# Designing a minibinder for a Synechococcus response regulator

The target is a response regulator transcription factor from an unclassified Synechococcus, possibly just one domain of it.

Target sequence: MTPSLLKLLLIEDDQAYSLGIETFLHRQAFVEDVRTTADGERALELLAEAPVDVVILDIGLPGLGGMEVCRRIVSGFGLPVLILTSQDDVSWVGRLWEMGASGYLHKAVALDHLEVALRSLSQGASWWDTTATSALRERNQGLQQLKANVTALPPLTRREGDVLVCLADGLTNNEIAAHLGITSGTVRIYLQTIFQKLGVTNRTQAVLRYLGRSEEGVRV

Starting binder, 85 residues: DEEDFDRLLDRLFFELFYEELQKALERFREMKERYGFDYTEKDFLAEIKERFKEAEEEGDGPLGPEELREVFKEAMEDIERRFGR

Predicted structure:
Amino acid sequence: MTPSLLKLLLIEDDQAYSLGIETFLHRQAFVEDVRTTADGERALELLAEAPVDVVILDIGLPGLGGMEVCRRIVSGFGLPVLILTSQDDVSWVGRLWEMGASGYLHKAVALDHLEVALRSLSQGASWWDTTATSALRERNQGLQQLKANVTALPPLTRREGDVLVCLADGLTNNEIAAHLGITSGTVRIYLQTIFQKLGVTNRTQAVLRYLGRSEEGVRV
Amino acid sequence: DEEDFDRLLDRLFFELFYEELQKALERFREMKERYGFDYTEKDFLAEIKERFKEAEEEGDGPLGPEELREVFKEAMEDIERRFGR
């Protein structure tokens, strides 16, 4: 089996770790070239200038931020993105999955899995380590429970339910509108109906009711 | 097999490289705080990268543990000569 050679972009603000990973990758038979940058905006410029096969992105970038960099790379260049992070907080894994990141790998186990992950992504597959897949499973189970909680409320339409789920996920009205393919004005109408049906007066109360928490919430 | 062994050697090289790099950076930071020079951590890392590139080009392949440690030792001695006097 002849290994395909990969051109890689590493986006990592920890310069020591970046040098270590770059040096490791240059020694790998499957790697043709590794470029590095600590700056998300510079990464976008590099991608516009020359193609790569896979992008390796540390989500903890300063400035533009790793989430926004990931979004722009996926939507603007259609390139596979492997998230490589030291973060133990997995609350953002679901967002990365939904925006189209191709993989997730924790730095603590990176050397064990980096080759397989990069090769998988280059061939159009995905690669998510056990930490990420566990987080995605728990998120899905939590979403199913929250949908069951909504079913126990006064009947919401399918679209009202979709809006409420997005609201609980922390999206703004504009983000909800973009996600659902409707206008922000339409989102406001849905929210008014949702508030009426739930017997609440604001977004915070609606989210609390959706989560099945106390209605003795904080006043604005 | 042979590919698994090569992967193990590359992993062991990275682990040694990163460990020695972290030690060198810690010492560099201590020297910079002590002597107050303008040479930056970015400058030091670039020099390390160049030194390893040169050493690997002269060799028959990846550096062994002793050669790797020697690169870091020489880089630190150079910093001491340039800024520690």
């Amino acid at each position: 089996m002849t290994p395909s050679l990969l051109k890689l972009l590493l986006i990592e603000d920890d310069q020591a770790y970046s040098l270590g990973i770059e040096t490791f990758l240059h020694r790998q038979a499957f790697v043709e070239d590794v470029r590095t940058t600590a700056d998300g905006e510079r990464a976008l410029e590099l991608l516009a200038e020359a193609p790569v096969d896979v992008v390796i992105l540390d989500i903890g970038l300063p400035g533009l931020g790793g989430m926004e960099v990931c979004r722009r790379i996926v939507s603007g260049f259609g390139l596979p993105v492997l998230i490589l992070t030291s973060q133990d907080d997995v609350s953002w894994v679901g967002r990365l999955w939904e925006m189209g990141a191709s993989g997730y790998l924790h730095k603590a186990v990176a050397l064990d899995h980096l080759e397989v992950a990069l090769r998988s992504l280059s061939q159009g597959a995905s690669w998510w380590d056990t930490t990420a897949t566990s987080a995605l499973r728990e998120r899905n189970q939590g979403l199913q429970q929250l949908k069951a909680n909504v079913t126990a409320l006064p009947p919401l339409t399918r679209r009202e339910g979709d809006v409420l789920v997005c609201l609980a996920d922390g999206l703004t009205n504009n983000e909800i509108a973009a996600h659902l393919g409707i206008t922000s004005g339409t989102v406001r109408i849905y929210l008014q109906t949702i508030f009426q049906k739930l017997g609440v007066t604001n977004r915070t109360q609606a989210v609390l009711r959706y989560l099945g928490r106390s209605e003795e919430g904080v006043r604005v | 097999d042979e590919e698994d062994f090569d992967r193990l050697l590359d992993r062991l090289f990275f682990e040694l490289f990163y460990e020695e790099l972290q030690k060198a950076l810690e010492r560099f930071r201590e020297m910079k705080e002590r002597y107050g020079f303008d040479y930056t951590e970015k400058d030091f890392l670039a020099e390390i990268k160049e030194r390893f590139k040169e050493a690997e080009e002269e060799g028959d392949g990846p550096l062994g543990p002793e050669e790797l440690r020697e690169v870091f030792k020489e880089a630190m001695e150079d910093i001491e000569r340039r800024f520690g006097r």

The site follows a target helix from Gln15 to Arg27 and includes nearby Gln28, Leu111 and Asp112. The binder faces it with its first two helices. All structures and binding effects here are predicted by computer, not measured in a laboratory. Each candidate is compared with the reference, the best design so far, and its swaps carry forward only where stated.

## 1. L21I and I48L

Problem: What happens when leucine and isoleucine trade places?

Solution: The pair is predicted to be tolerated, leaving the reference unchanged. Ile21 packs against target Ala16 and Leu19 as leucine does, which may explain the tie. Position 48 loses a faint touch on Leu19, and binder Leu25 loses its packing against Ala16.

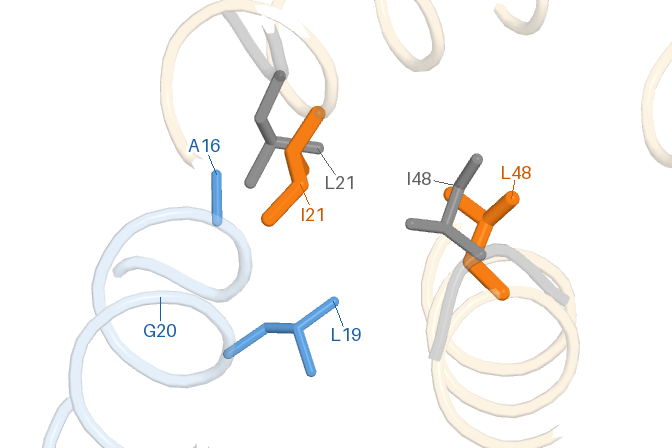
L21I and I48L near target Ala16, Leu19 and Gly20, with old side chains gray, new ones orange and target residues blue. Only one of the repeated predictions is pictured each time, with dashes for its possible hydrogen bonds; the text counts only contacts that most of the models share.

## 2. R7K and F14Q

Problem: How do lysine and glutamine fare in helix 1?

Solution: They are predicted to be severely damaging, and the binder cannot be reliably placed. Arg7 has no lasting target contact, whereas Phe14 covers target Tyr17, Gly20, Ile21, Phe24 and Leu111. Polar glutamine probably suits that hydrophobic patch poorly.

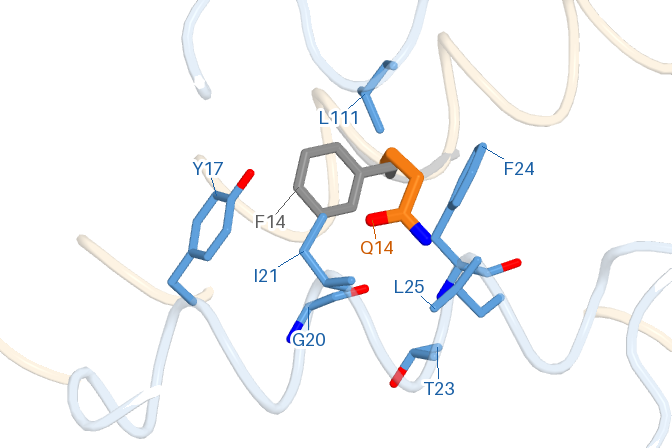
F14Q overlaid near target Tyr17, Gly20, Ile21, Phe24 and Leu111.

## 3. K42S and E56R

Problem: What do serine and a charge reversal do in helix 2?

Solution: Predicted to be advantageous, both swaps enter the reference. Ser42 hydrogen-bonds to target Gln15, which lysine only brushes. Arg56 trades glutamate's salt bridge with target Arg27 for packing and a hydrogen bond with His26.

Hydrogen bonds also form from binder Lys49 to target Thr36 and from the binder's Leu63 backbone to Arg27. The new polar contacts may outweigh some packing lost along helix 1.

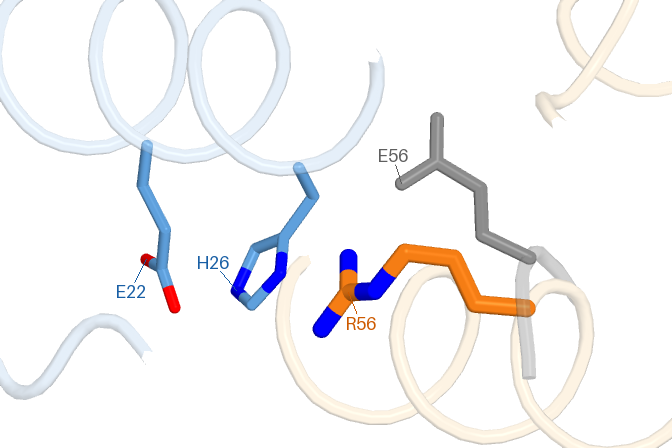
E56R overlaid near target Glu22 and His26.

## 4. R11W and F17M

Problem: What if helix 1 gains one aromatic side chain and loses another?

Solution: Heavy damage is predicted, with no dependable bound arrangement. Tryptophan cannot reproduce Arg11's salt bridge to target Asp112, and flexible methionine may poorly replace Phe17's ring over target Leu19, Gly20 and Thr23.

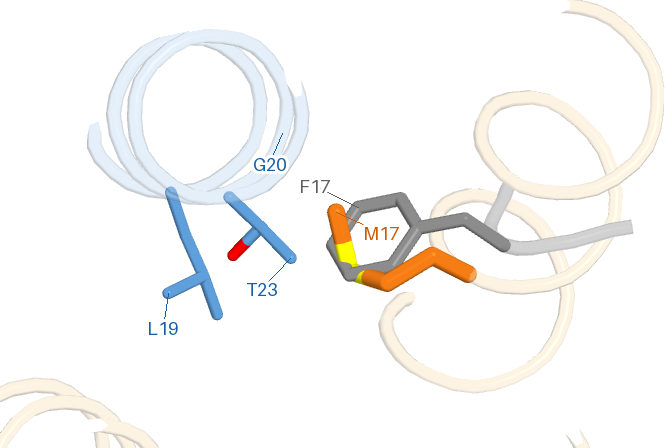
F17M beside target Leu19, Gly20 and Thr23.

## 5. F52L and R56Q

Problem: How does helix 2 respond to two smaller side chains?

Solution: This candidate is predicted to be damaging. Leu52 gains packing on target Leu19, but Gln56 only grazes target His26, and binder Asp10 loses its hydrogen bond to target Gln28. The losses appear to outweigh the gain.

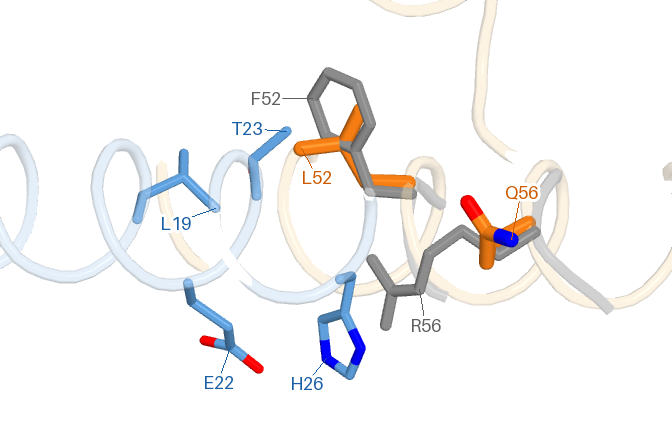
R56Q and F52L with target Leu19, Glu22, Thr23 and His26.

## 6. F14Y and Y18M

Problem: What follows from tyrosine at 14 and methionine at 18?

Solution: The swaps are predicted to be strongly advantageous, giving a new reference. Tyr14 keeps phenylalanine's packing on target Gly20, Phe24 and Leu111 and adds Ile21. Met18, like its predecessor, only skims the target.

Binder Arg11 and Leu21 gain packing on target Leu111 and Leu19, respectively. Helix 1 may sit more snugly, though neither swap can take sole credit.

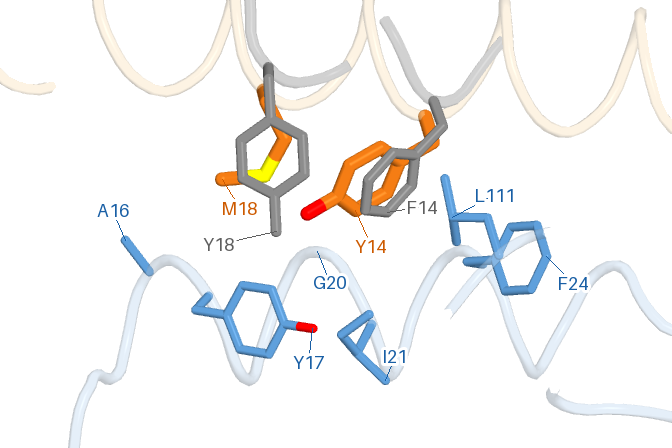
F14Y and Y18M facing target Ala16, Tyr17, Gly20, Ile21, Phe24 and Leu111.

## 7. R11Q and F17T

Problem: How do neutral polar residues perform here?

Solution: They are predicted to be very damaging. Gln11 still packs on target Leu111, but the salt bridge to Asp112 becomes a hydrogen bond. Thr17 merely brushes target Thr23, giving up phenylalanine's broad coverage, and binder Ile48 loses target Leu19. Lost charge pairing and packing probably both contribute.

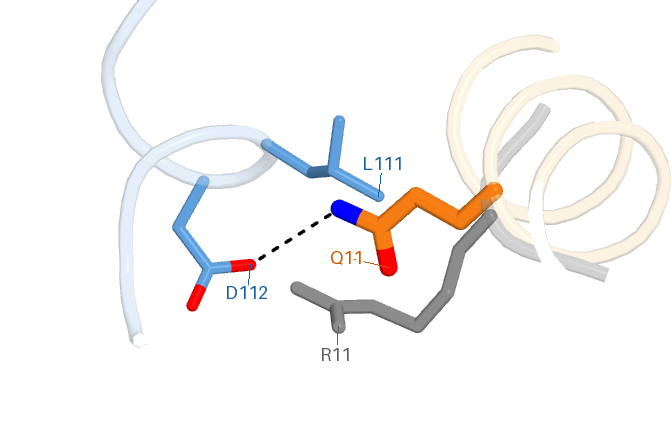
R11Q beside target Leu111 and Asp112.

## 8. F52I and L68V

Problem: What comes of changing two positions without steady target contacts?

Solution: The change is predicted to be advantageous, and both swaps join the reference. Ile52 lightly touches target Thr23, while Val68 in helix 3 has no steady partner on the target. These contacts do not explain the gain.

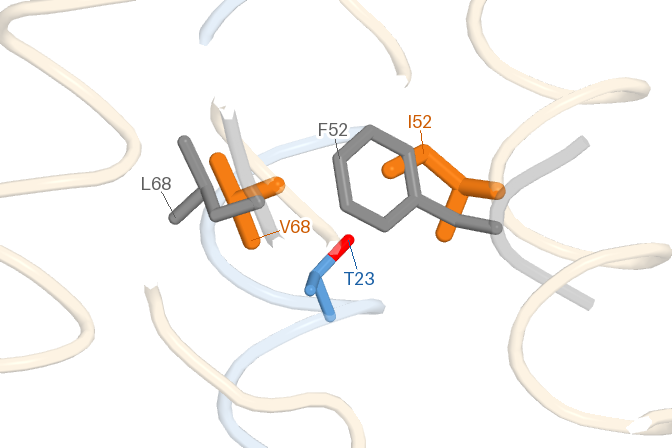
F52I and L68V with target Thr23.

## 9. R7K and D10P

Problem: What do lysine and proline do early in helix 1?

Solution: The predicted effect is damaging. Position 7 stays unengaged. Pro10 packs on target Phe24 but forfeits aspartate's salt bridge to Arg27 and hydrogen bond to Gln28. Lacking a backbone amide hydrogen, proline may also disturb the helix.

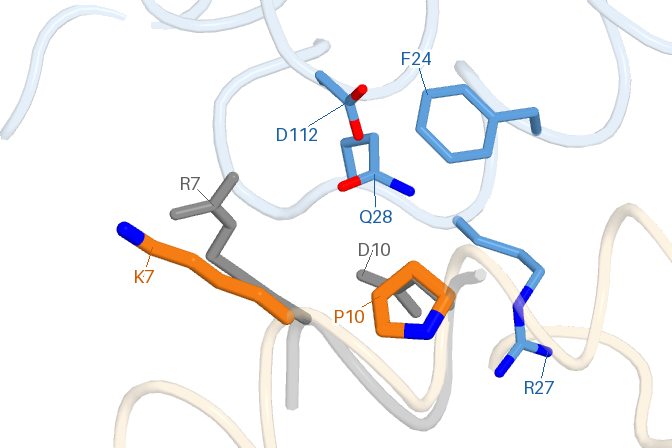
D10P and R7K near target Phe24, Arg27, Gln28 and Asp112.

## 10. Y14V and L25G

Problem: What if two helix 1 residues shrink?

Solution: Shrinking them is predicted to be highly damaging. Val14 retains target Phe24 and Leu111 but loses Gly20 and Ile21, suggesting that it is too short to span the patch. Gly25 drops a faint contact with target Ala16 and may loosen the helix. The binder's Ser42 backbone does gain a hydrogen bond to target Gln15.

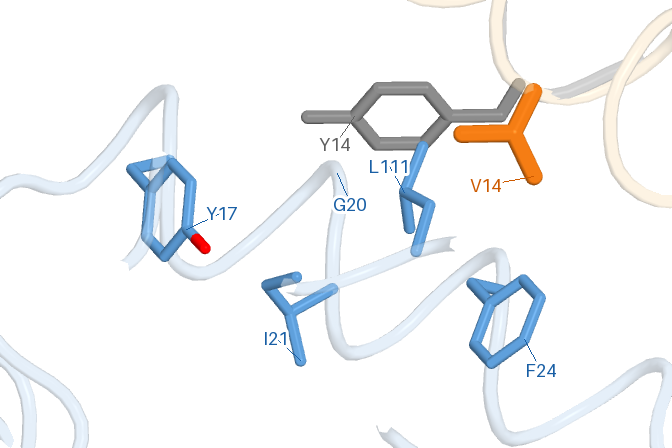
Y14V against target Tyr17, Gly20, Ile21, Phe24 and Leu111.

## 11. I52Y and L63Y

Problem: How do tyrosines fare in helix 2 and the following loop?

Solution: Together they are predicted to be damaging. Tyr63 preserves the backbone hydrogen bond to target Arg27, but binder Pro62 stops packing there, and position 52 loses its light touch on target Thr23. The added bulk may shift the loop.

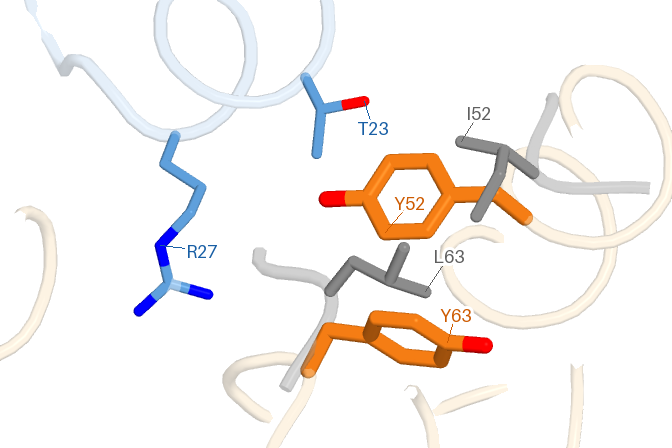
L63Y and I52Y near target Thr23 and Arg27.

## 12. L25Y and K49E

Problem: What results from tyrosine at 25 and a charge reversal at 49?

Solution: The combination is predicted to be severely damaging. Glu49 keeps contact with target Leu19 and Thr36, but replaces lysine's salt bridge to Glu22 with a probably repulsive pair of negative charges. Tyr25 loses leucine's slight contact with target Ala16.

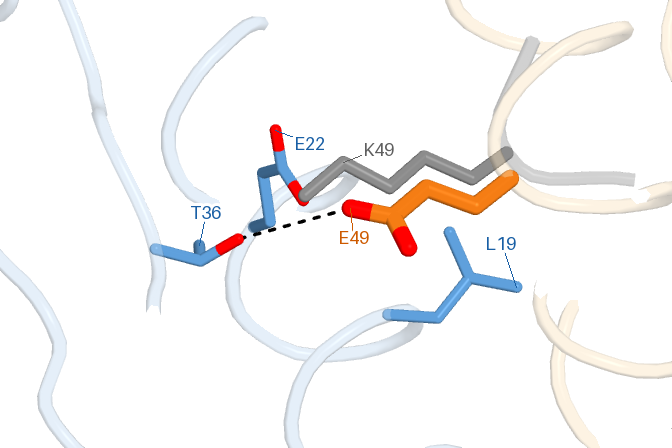
K49E beside target Leu19, Glu22 and Thr36.

## 13. D10A and K49M

Problem: What if two charged residues become nonpolar?

Solution: This is predicted to be very damaging. Ala10 packs on target Phe24 and Met49 on target Leu19, but their predecessors' salt bridges to target Arg27 and Glu22 vanish, along with hydrogen bonds to Gln28 and Thr36. Packing alone seems a poor substitute.

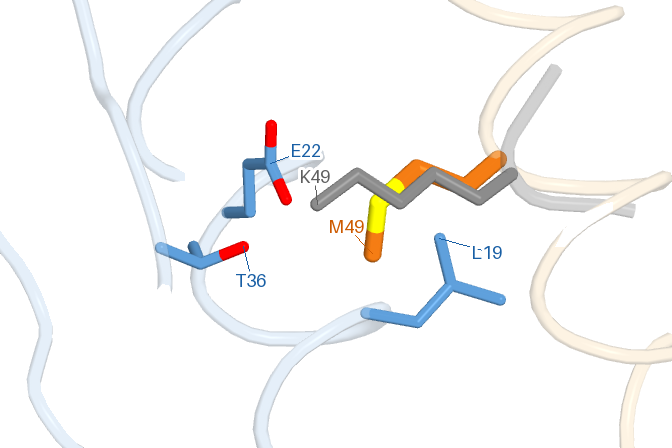
K49M beside target Leu19, Glu22 and Thr36.

## 14. R7Q and L25F

Problem: How do swaps toward opposite ends of helix 1 play out?

Solution: They are predicted to be strongly damaging. Neither new residue steadily engages the target, and of the old pair only Leu25 brushes it. Elsewhere, binder Ser42 loses its hydrogen bond to target Gln15, and Ile48 its packing on target Leu19, suggesting an indirect effect on helix 2.

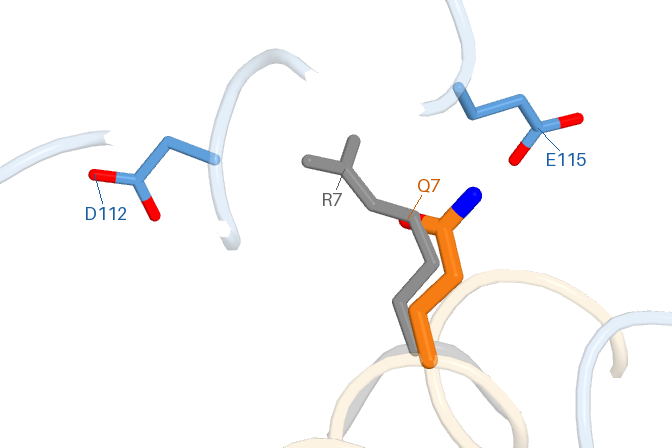
R7Q with target Asp112 and Glu115.

## 15. L21A and L45F

Problem: What if one leucine shrinks while another grows?

Solution: The exchange is predicted to be damaging. Ala21 only grazes target Ala16, where leucine packs, while Phe45 keeps target Gln15 and adds Ala16. Binder Met18 and Ile52 also gain packing, so the contacts do not readily explain the decline.

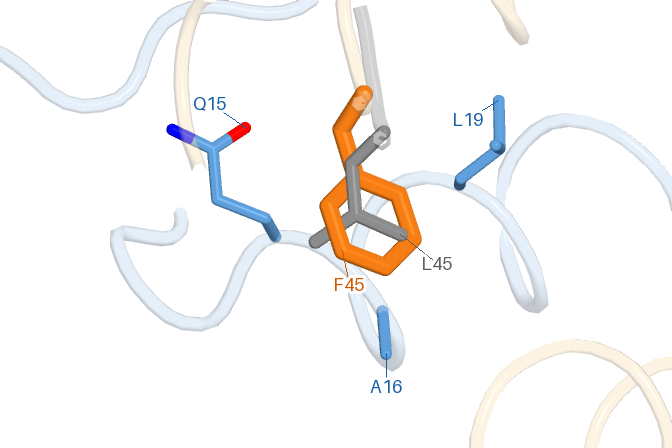
L45F near target Gln15, Ala16 and Leu19.

## 16. S42I and L45R

Problem: How do isoleucine and arginine fare early in helix 2?

Solution: A highly damaging effect is predicted. Ile42 lacks the hydroxyl with which serine hydrogen-bonds to target Gln15. Arg45 packs on Gln15 as leucine does, but its charge may be awkward to accommodate.

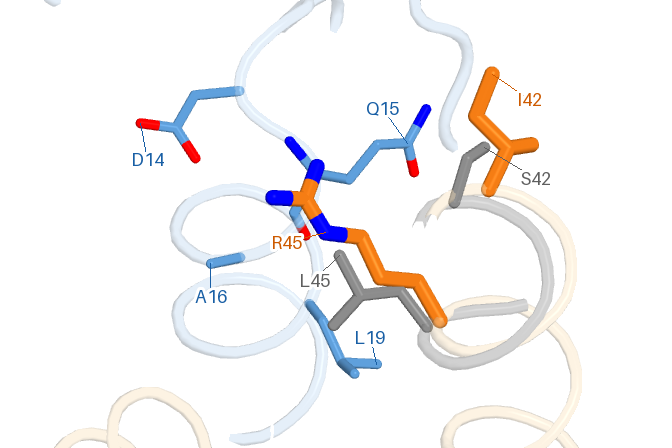
L45R and S42I with target Asp14, Gln15, Ala16 and Leu19.

## 17. L25Y and R56Y

Problem: What does a new tyrosine on each contacting helix do?

Solution: The pair is predicted to be heavily damaging. Tyr56 only skims target His26, where arginine packs, and Tyr25 loses the faint contact with target Ala16. Every candidate altering Leu25 fares much worse, so that leucine may support the binder's fold, although it never changes alone.

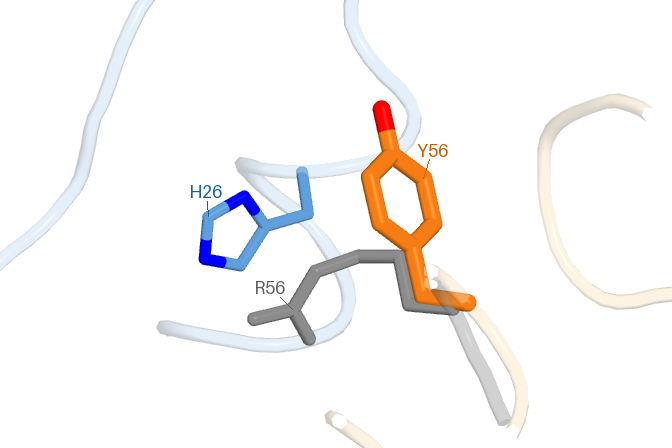
R56Y beside target His26.

## What does this target want from a binder?

The best design is candidate 8, which carries F14Y, Y18M, K42S, F52I, E56R and L68V. Together these are predicted to be strongly advantageous over the start, with a confidently modelled interface.

Final sequence: DEEDFDRLLDRLFYELFMEELQKALERFREMKERYGFDYTESDFLAEIKERIKEAREEGDGPLGPEEVREVFKEAMEDIERRFGR

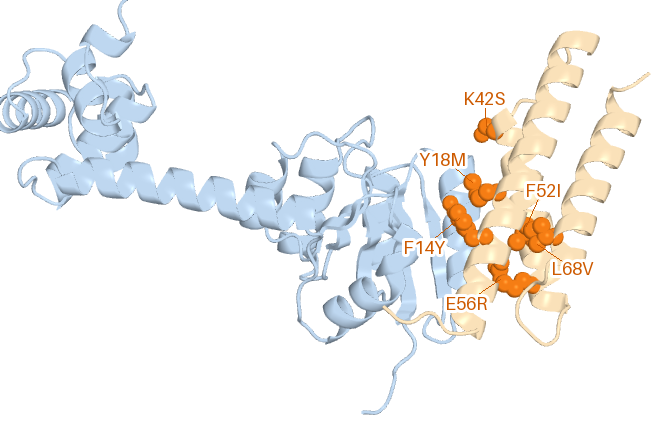
The final complex, with the target pale blue, the binder pale orange and side chains that differ from the start as orange spheres.

The predictions favor an aromatic center on helix 1: Tyr14 over target Gly20, Ile21, Phe24 and Leu111, and Phe17 over target Leu19, Gly20 and Thr23. Having no side chain, Gly20 probably leaves room for these rings. Around them, complementary charges pair binder Asp10, Arg11 and Lys49 with target Arg27, Asp112 and Glu22, respectively.

The favored binder also offers a small hydrogen-bonding Ser42 to target Gln15 and a long Arg56 to target His26. Its Phe13, Leu21, Leu45, Ile48 and Pro62 add nonpolar packing, while its Leu63 backbone hydrogen-bonds to target Arg27.

Because swaps come in pairs, single-position lessons remain inferences. Still, the predictions argue against small or polar nonaromatic residues at binder positions 14 and 17, against removing the charges at 10, 11 and 49, and against glycine or aromatic rings at 25.